# Reading a minibinder interface on a thioesterase-like protein

The target is a fluoroacetyl-CoA-specific thioesterase-like domain-containing protein from Bacillota, possibly a single domain of it.

Target sequence: MNMMNKYVDLEKVVEESGLASTMKSGSLAVLATPQLAAWMEETACACIGQANDLTVEPEEQEAMTSVGTKLNLDHLKASPLGATIKVRATLTKVDGRKMEFWCEAWQGNDLIGQASHTRVMVDAAKFVNKTYGFKQ

Starting minibinder, 82 residues: MSERERMLERLRGLAEGYARNPKAATREIRRLAFEDEDLPDEMASILMLFFIHARFSREEAAEFMDELYEKLSRELAEEAAQ

Here is the predicted structure of the unmutated complex.
């Protein structure tokens, strides 16, 4: 069994809401870089939290979550409205509660983006309470 | 008892518990991972990897624990022989 290099693939379609012109990240009607970044984060979360075994209860999943701390994205090729994008996140390293991912995005056989991504596993309630200044 | 020997003992207990009662074992692992402030980073990494495998399937989690225990036991035996 591979102890690392777990990966998840998600398929996404470029929609109006994800265009640079719509998101105000540019003036062109092409896939926005921040939308691609969000998909890469979503895919990394799925790599961590995608459970198919009923012995992992939903409340246990919600009590443990992750927060992103770094995303270094190269957006290599523009994609049009309606394009199907395959996004892959591969877990490459675990160091304590810190996890490193390599993310890739593909339109057919074209690599359109890649990123290094860091997430930290946290207790959801403790993290949110600390952010709002509440004591636990 | 060395930190590695203590870690192996904890891992064996968790692996045996997981085989008997996966839900209870998962709750204990979560408690250790997030509530034990003195947990060594190596152990924290192991528990995070366990959670990732467990979220895919029970079988993957069990295989991960067995392989990890064998690997660490071998490493400890090699250190003792030096």
């Amino acid at each position: 069994m591979n102890m690392m290099n777990k990966y998840v693939d998600l398929e996404k379609v470029v929609e109006e809401s994800g265009l640079a012109s719509t998101m105000k990240s540019g003036s062109l009607a092409v896939l926005a870089t921040p939308q691609l970044a969000a998909w890469m984060e979503e895919t990394a979360c799925a790599c961590i939290g995608q459970a198919n075994d009923l012995t992992v209860e939903p409340e246990e999943q919600e009590a443990m979550t992750s927060v992103g701390t770094k995303l270094n994205l190269d957006h290599l090729k523009a994609s049009p409205l309606g394009a199907t994008i395959k996004v892959r996140a591969t877990l490459t390293k675990v160091d304590g509660r810190k996890m490193e991912f390599w993310c890739e995005a593909w339109q057919g056989n074209d690599l359109i983006g890649q990123a290094s991504h860091t997430r930290v596993m946290v207790d959801a309630a403790k993290f949110v309470n600390k952010t709002y200044g509440f004591k636990q | 008892m060395s930190e590695r020997e203590r870690m192996l003992e904890r891992l064996r207990g968790l692996a045996e518990g997981y085989a008997r009662n996966p839900k209870a074992a998962t709750r204990e692992i979560r408690r250790l991972a997030f509530e034990d402030e003195d947990l060594p980073d190596e152990m924290a990494s192991i528990l995070m990897l366990f959670f990732i495998h467990a979220r895919f399937s029970r079988e993957e989690a069990a295989e991960f624990m067995d392989e990890l225990y064998e690997k660490l036991s071998r490493e400890l035996a090699e250190e003792a022989a030096q």

Binder helix 3 lies across target strand residues Lys6, Val94 and Met99, reaching the Gly96–Arg97 loop at one end and Ile48–Gly49 at the other. Helix 2 faces an acidic target loop around Glu57, and helix 4 meets the target's methionine-rich N-terminus.

All structures and binding outcomes here come from computation, with nothing measured in the laboratory. Each step makes replacements in the parent, the best design so far, and is compared with it.

## Step 1: Arg27Lys

Arg27, on helix 2, packs against target Glu60 and forms a salt bridge with it. The predicted effect of lysine is neutral, so the parent stays. Lys27 makes no steady target contact, suggesting that this bridge contributes little.

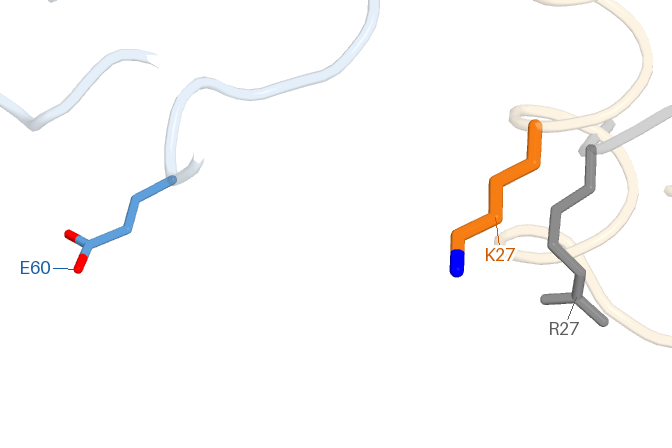
Arg27Lys near target Glu60, with the old side chain gray, the new one orange and target residues blue. Throughout, dashed lines are the polar contacts of just the one model drawn; the discussion ignores those that don't recur across predictions.

## Step 2: Phe56Tyr

Phe56, on helix 3, rests against target Lys6. Tyrosine makes no appreciable predicted difference and is dropped. It keeps that packing and hydrogen-bonds to the backbone of target Ala46 and Cys47, but binder Lys23 loses its contacts, which may offset the gain.

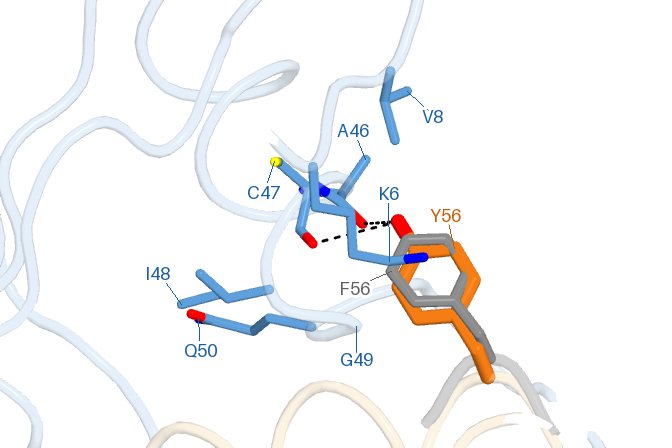
Phe56Tyr with target Lys6, Val8 and Ala46 through Gln50.

## Step 3: Phe64Leu

Phe64, on helix 4, packs against target Met3. The predicted effect is again neutral, and phenylalanine stays. Leu64 only grazes Met3, while binder Ile46 and Leu49 pick up target Met1, perhaps compensating.

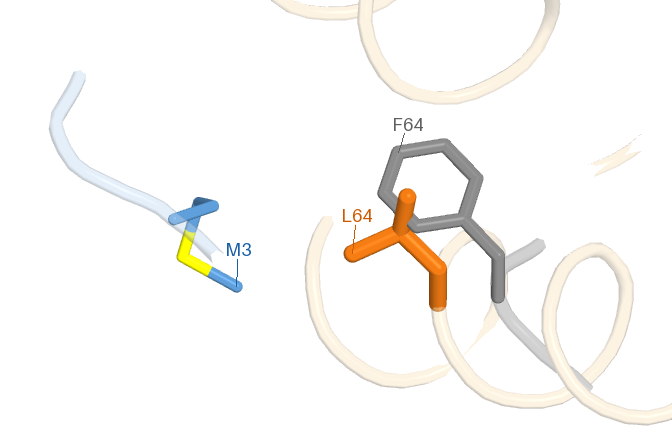
Phe64Leu beside target Met3.

## Step 4: Asp41Asn

Asp41, on helix 3, sits close to another negative charge, target Asp95. Here the predicted effect is positive, and Asn41 enters the parent. The amide hydrogen-bonds to Asp95, probably turning repulsion into attraction with almost no change in size.

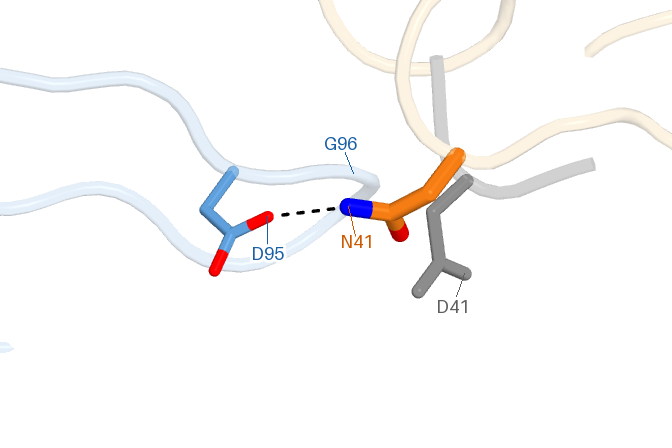
Asp41Asn with target Asp95 and Gly96.

## Step 5: Asn41Ser + Glu70Arg

Asn41 holds its hydrogen bond to target Asp95, while Glu70, on helix 4, has no steady target contact. Together the replacements have a negative predicted effect and are discarded. Ser41 still bonds to Asp95 and Arg70 finds no partner, so these contacts neither explain the loss nor show which replacement causes it.

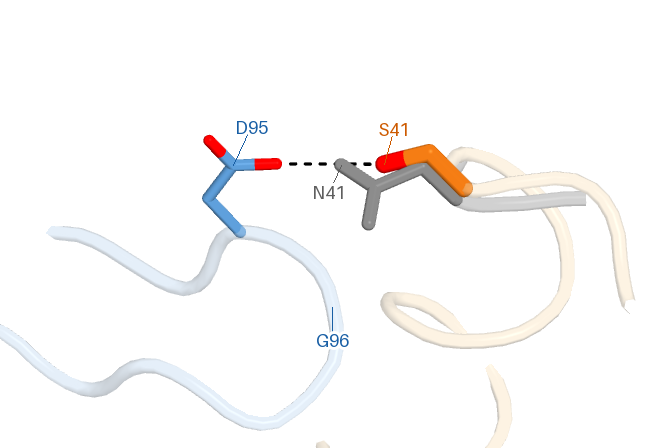
Asn41Ser with target Asp95 and Gly96.

## Step 6: Lys23Arg

In this parent, Lys23 on helix 2 just brushes target Thr55. Predicted binding is about the same with arginine, and lysine stays. Arg23 forms a salt bridge with target Glu57, possibly too exposed to water to add much.

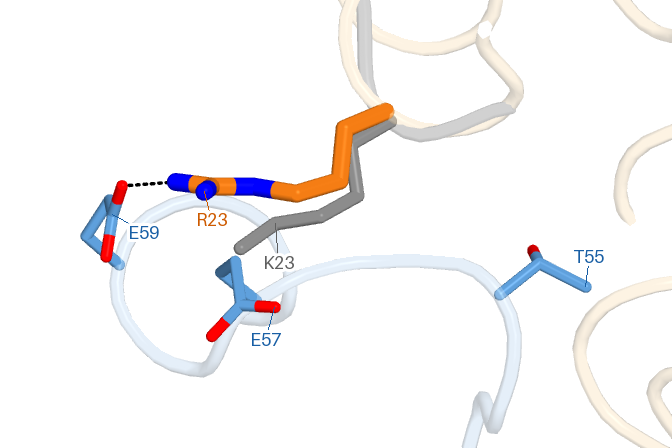
Lys23Arg near target Thr55, Glu57 and Glu59, with the old binder laid onto the new pose.

## Step 7: Ala44Arg

Ala44, on helix 3, packs against target Gly96. The predicted effect is positive, and this design becomes the parent. Arg44 covers both Gly96 and target Arg97. The added packing plausibly outweighs the like charges, since arginine has a long nonpolar stem and a flat, stackable head.

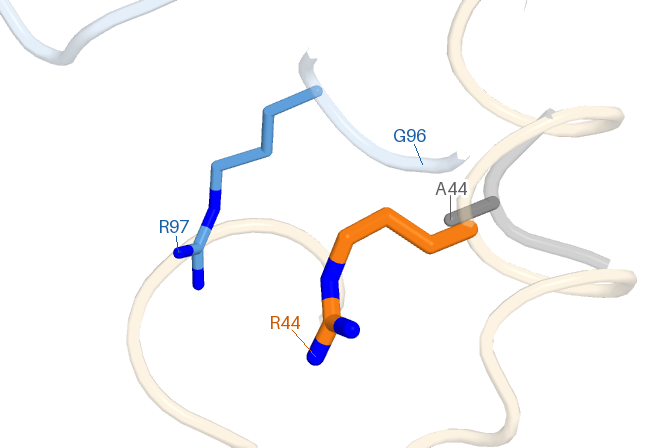
Ala44Arg with target Gly96 and Arg97.

## Step 8: Arg44Leu + Leu49Phe

Arg44 lies on target Gly96 and Arg97, and Leu49, further along helix 3, touches target Met4 and Val94. The pair's predicted effect is negative, leaving the parent unchanged. Leu44 keeps the loop contacts without the charge conflict, while Phe49 retains Val94 and trades Met4 for Met3. The ring may fit poorly, or leucine may cover the loop less well; this step cannot separate the two.

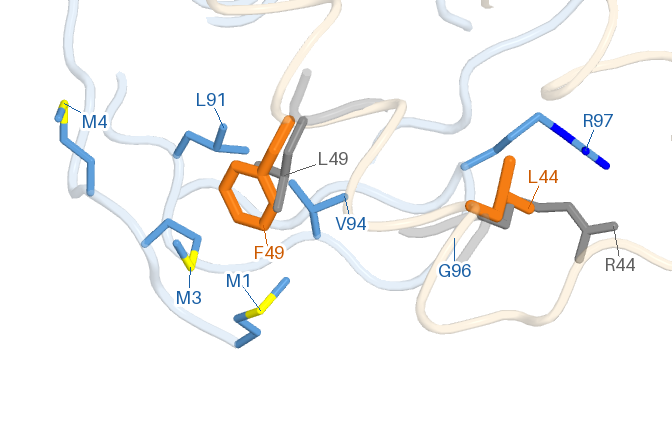
Arg44Leu + Leu49Phe with target Met1, Met3, Met4, Leu91, Val94, Gly96 and Arg97.

## Step 9: Lys23Arg

Lys23 now forms a salt bridge with target Glu57. Arginine has a neutral predicted effect and is not kept. It makes the same bridge, so either positive side chain appears to serve.

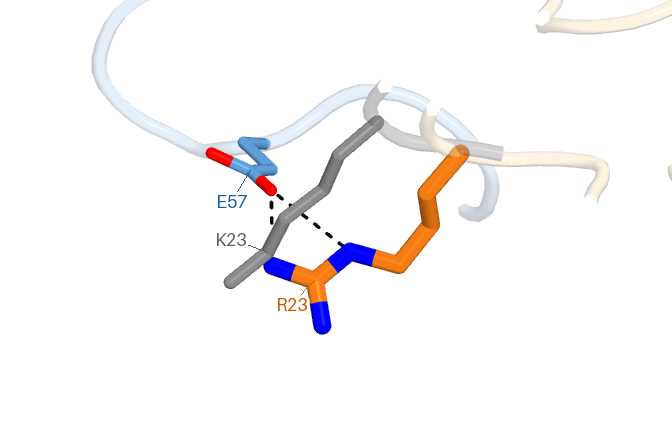
Lys23Arg at target Glu57, with the old binder laid onto the new pose.

## Step 10: Glu63Met

Glu63, on helix 4, has no steady target contact in this parent. For methionine the predicted effect is negative, so glutamate remains. Met63 also finds no partner. Binder Phe56 loses target Cys47 while other packing is gained, leaving the cause unclear.

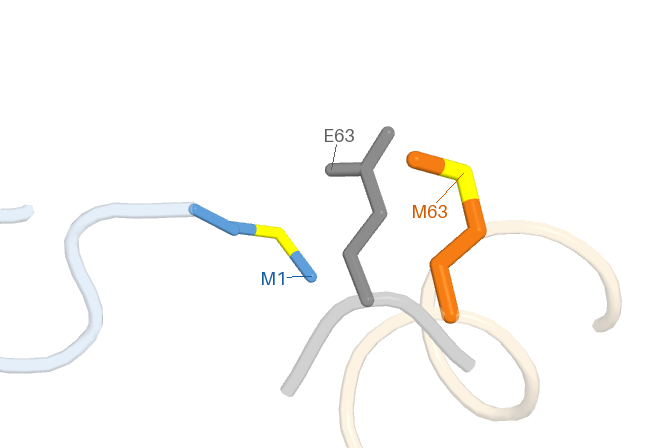
Glu63Met near target Met1.

## Step 11: Ile52Val

Ile52, on helix 3, packs against target Lys6 and Ile48. Shortening it is predicted to change little, and isoleucine stays. Val52 keeps Ile48 and exchanges Lys6 for target Leu91 and Met99. This nonpolar patch seems to accept either branched side chain.

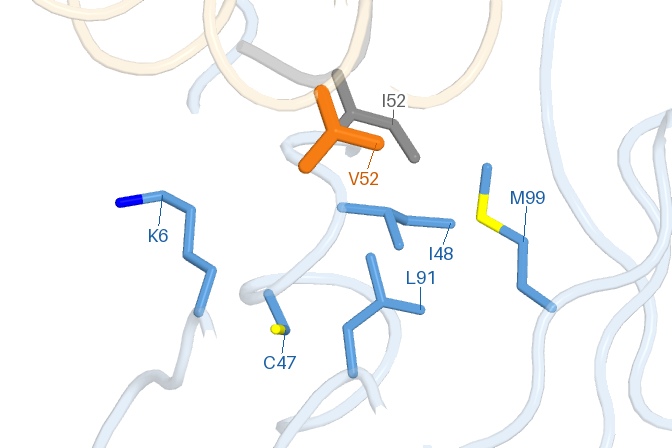
Ile52Val with target Lys6, Cys47, Ile48, Leu91 and Met99.

## Step 12: Ser45His

Ser45, on helix 3, packs against target Val94 and hydrogen-bonds to the backbone of Gly96. The predicted effect is strongly negative, and histidine is rejected. The binder can no longer be placed on the target with confidence. Most likely the ring cannot fit where the small hydroxyl approaches the target backbone.

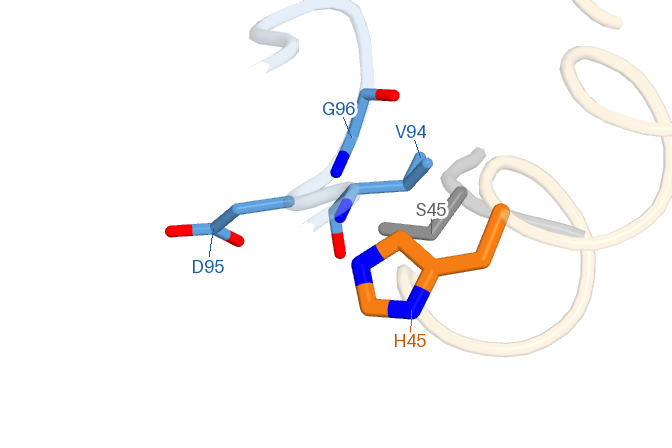
Ser45His with target Val94, Asp95 and Gly96.

## Step 13: Arg55Gln

Arg55, on helix 3, hydrogen-bonds to the backbone of target Ile48, Leu54 and Met64, packs against Gly49 and forms a salt bridge with Asp53. Glutamine has a negative predicted effect and is set aside. Of those contacts, only the Gly49 packing survives. A shorter, uncharged side chain presumably cannot sustain this network.

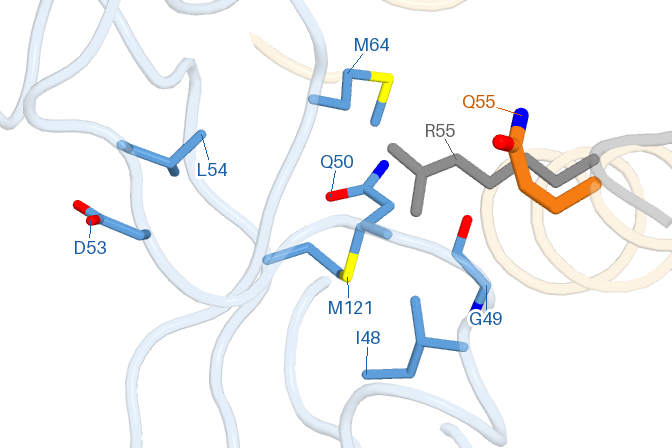
Arg55Gln with target Ile48, Gly49, Gln50, Asp53, Leu54, Met64 and Met121.

## Step 14: Phe56Tyr

Phe56 now packs against target Lys6, Cys47 and Gly49. This time the predicted effect of tyrosine is negative, and the parent stands. Tyr56 keeps Lys6 and bonds to the Ala46 backbone, but gives up Cys47 and Gly49. Phenylalanine lacked that packing in step 2, so there may now be more to lose.

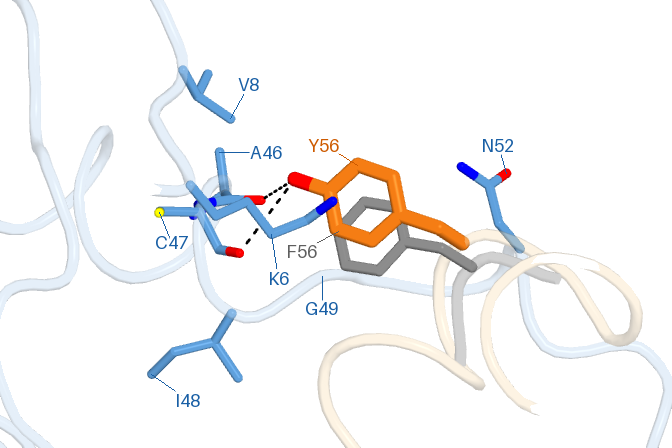
Phe56Tyr with target Lys6, Val8, Ala46 through Gly49, and Asn52.

## Step 15: Tyr18Phe + Ala33Glu

Tyr18, on helix 1, has no steady target contact, while Ala33, on helix 2, bonds through its backbone to target Arg97. The combined predicted effect is neutral, and neither replacement is kept. Phe18 also lacks a partner. Glu33 preserves the backbone bond but adds no salt bridge, which may explain why so little changes.

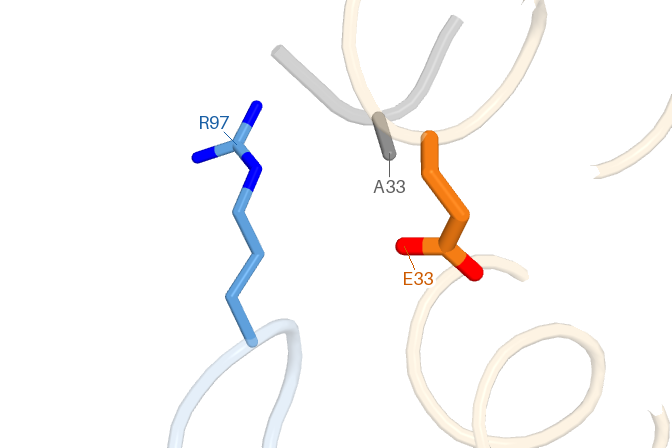
Ala33Glu beside target Arg97.

## Step 16: Lys23Arg + Phe56His

Lys23 pairs with target Glu57, and Phe56 rests on target Lys6, Cys47 and Gly49. The predicted effect is strongly positive, and both replacements are kept. Arg23 retains the salt bridge and adds hydrogen bonds to the backbone of target Asp53 and Val56. His56 preserves the ring's packing while bonding to the backbone of target Ala46 and Cys47, a combination tyrosine never achieved. Nearby, binder Arg30 gains a salt bridge with target Glu60.

Arg23 alone was neutral on this same parent, which points to His56 or to cooperation between the two. Histidine was never tried alone, so the credit belongs to the pair.

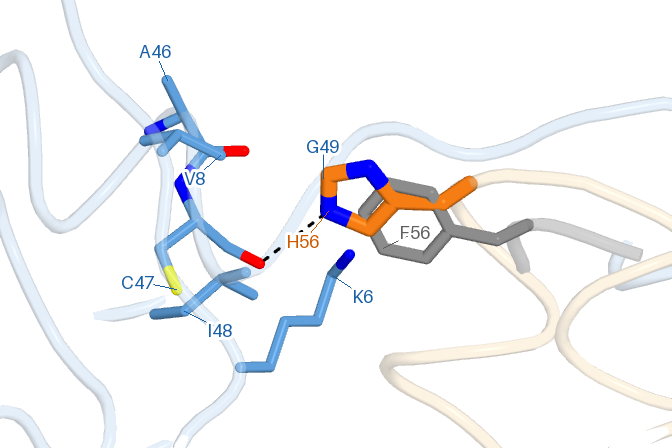
Phe56His with target Lys6, Val8 and Ala46 through Gly49.

## The resulting design

The best design carries Lys23Arg + Asp41Asn + Ala44Arg + Phe56His. It is predicted to bind far better than the start, with a confidently modelled interface.

Final sequence: MSERERMLERLRGLAEGYARNPRAATREIRRLAFEDEDLPNEMRSILMLFFIHARHSREEAAEFMDELYEKLSRELAEEAAQ

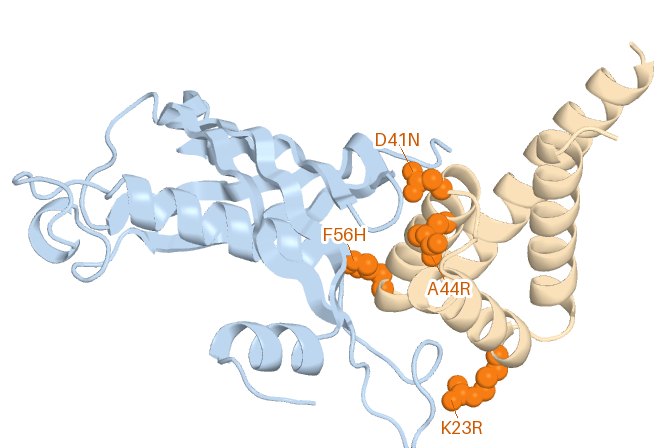
The final complex, with the target pale blue, the binder pale orange and side chains that differ from the start as orange spheres.

## What this target wants from a binder

The predictions favor an interface carried by helix 3. Position 41 suits a neutral hydrogen-bond donor facing target Asp95, and position 44 suits arginine lying over target Gly96 and Arg97. A small serine at 45 and a long, charged arginine at 55 both engage the target backbone. At 56, the favored ring is a compact, polar histidine, accompanied by Arg23 reaching into the target's acidic loop.

Nonpolar contacts fill in the rest. Binder Phe34 and Met48, never varied, cover target Met121 and nearby residues, while position 52 accepts isoleucine or valine. Arg27 and Phe64 each tolerate the conservative replacement tried.

The predictions argue most strongly against bulk at 45. They also disfavor negative charge at 41, glutamine at 55 and methionine at 63, as well as tyrosine at 56 once the ring packs against target Cys47 and Gly49.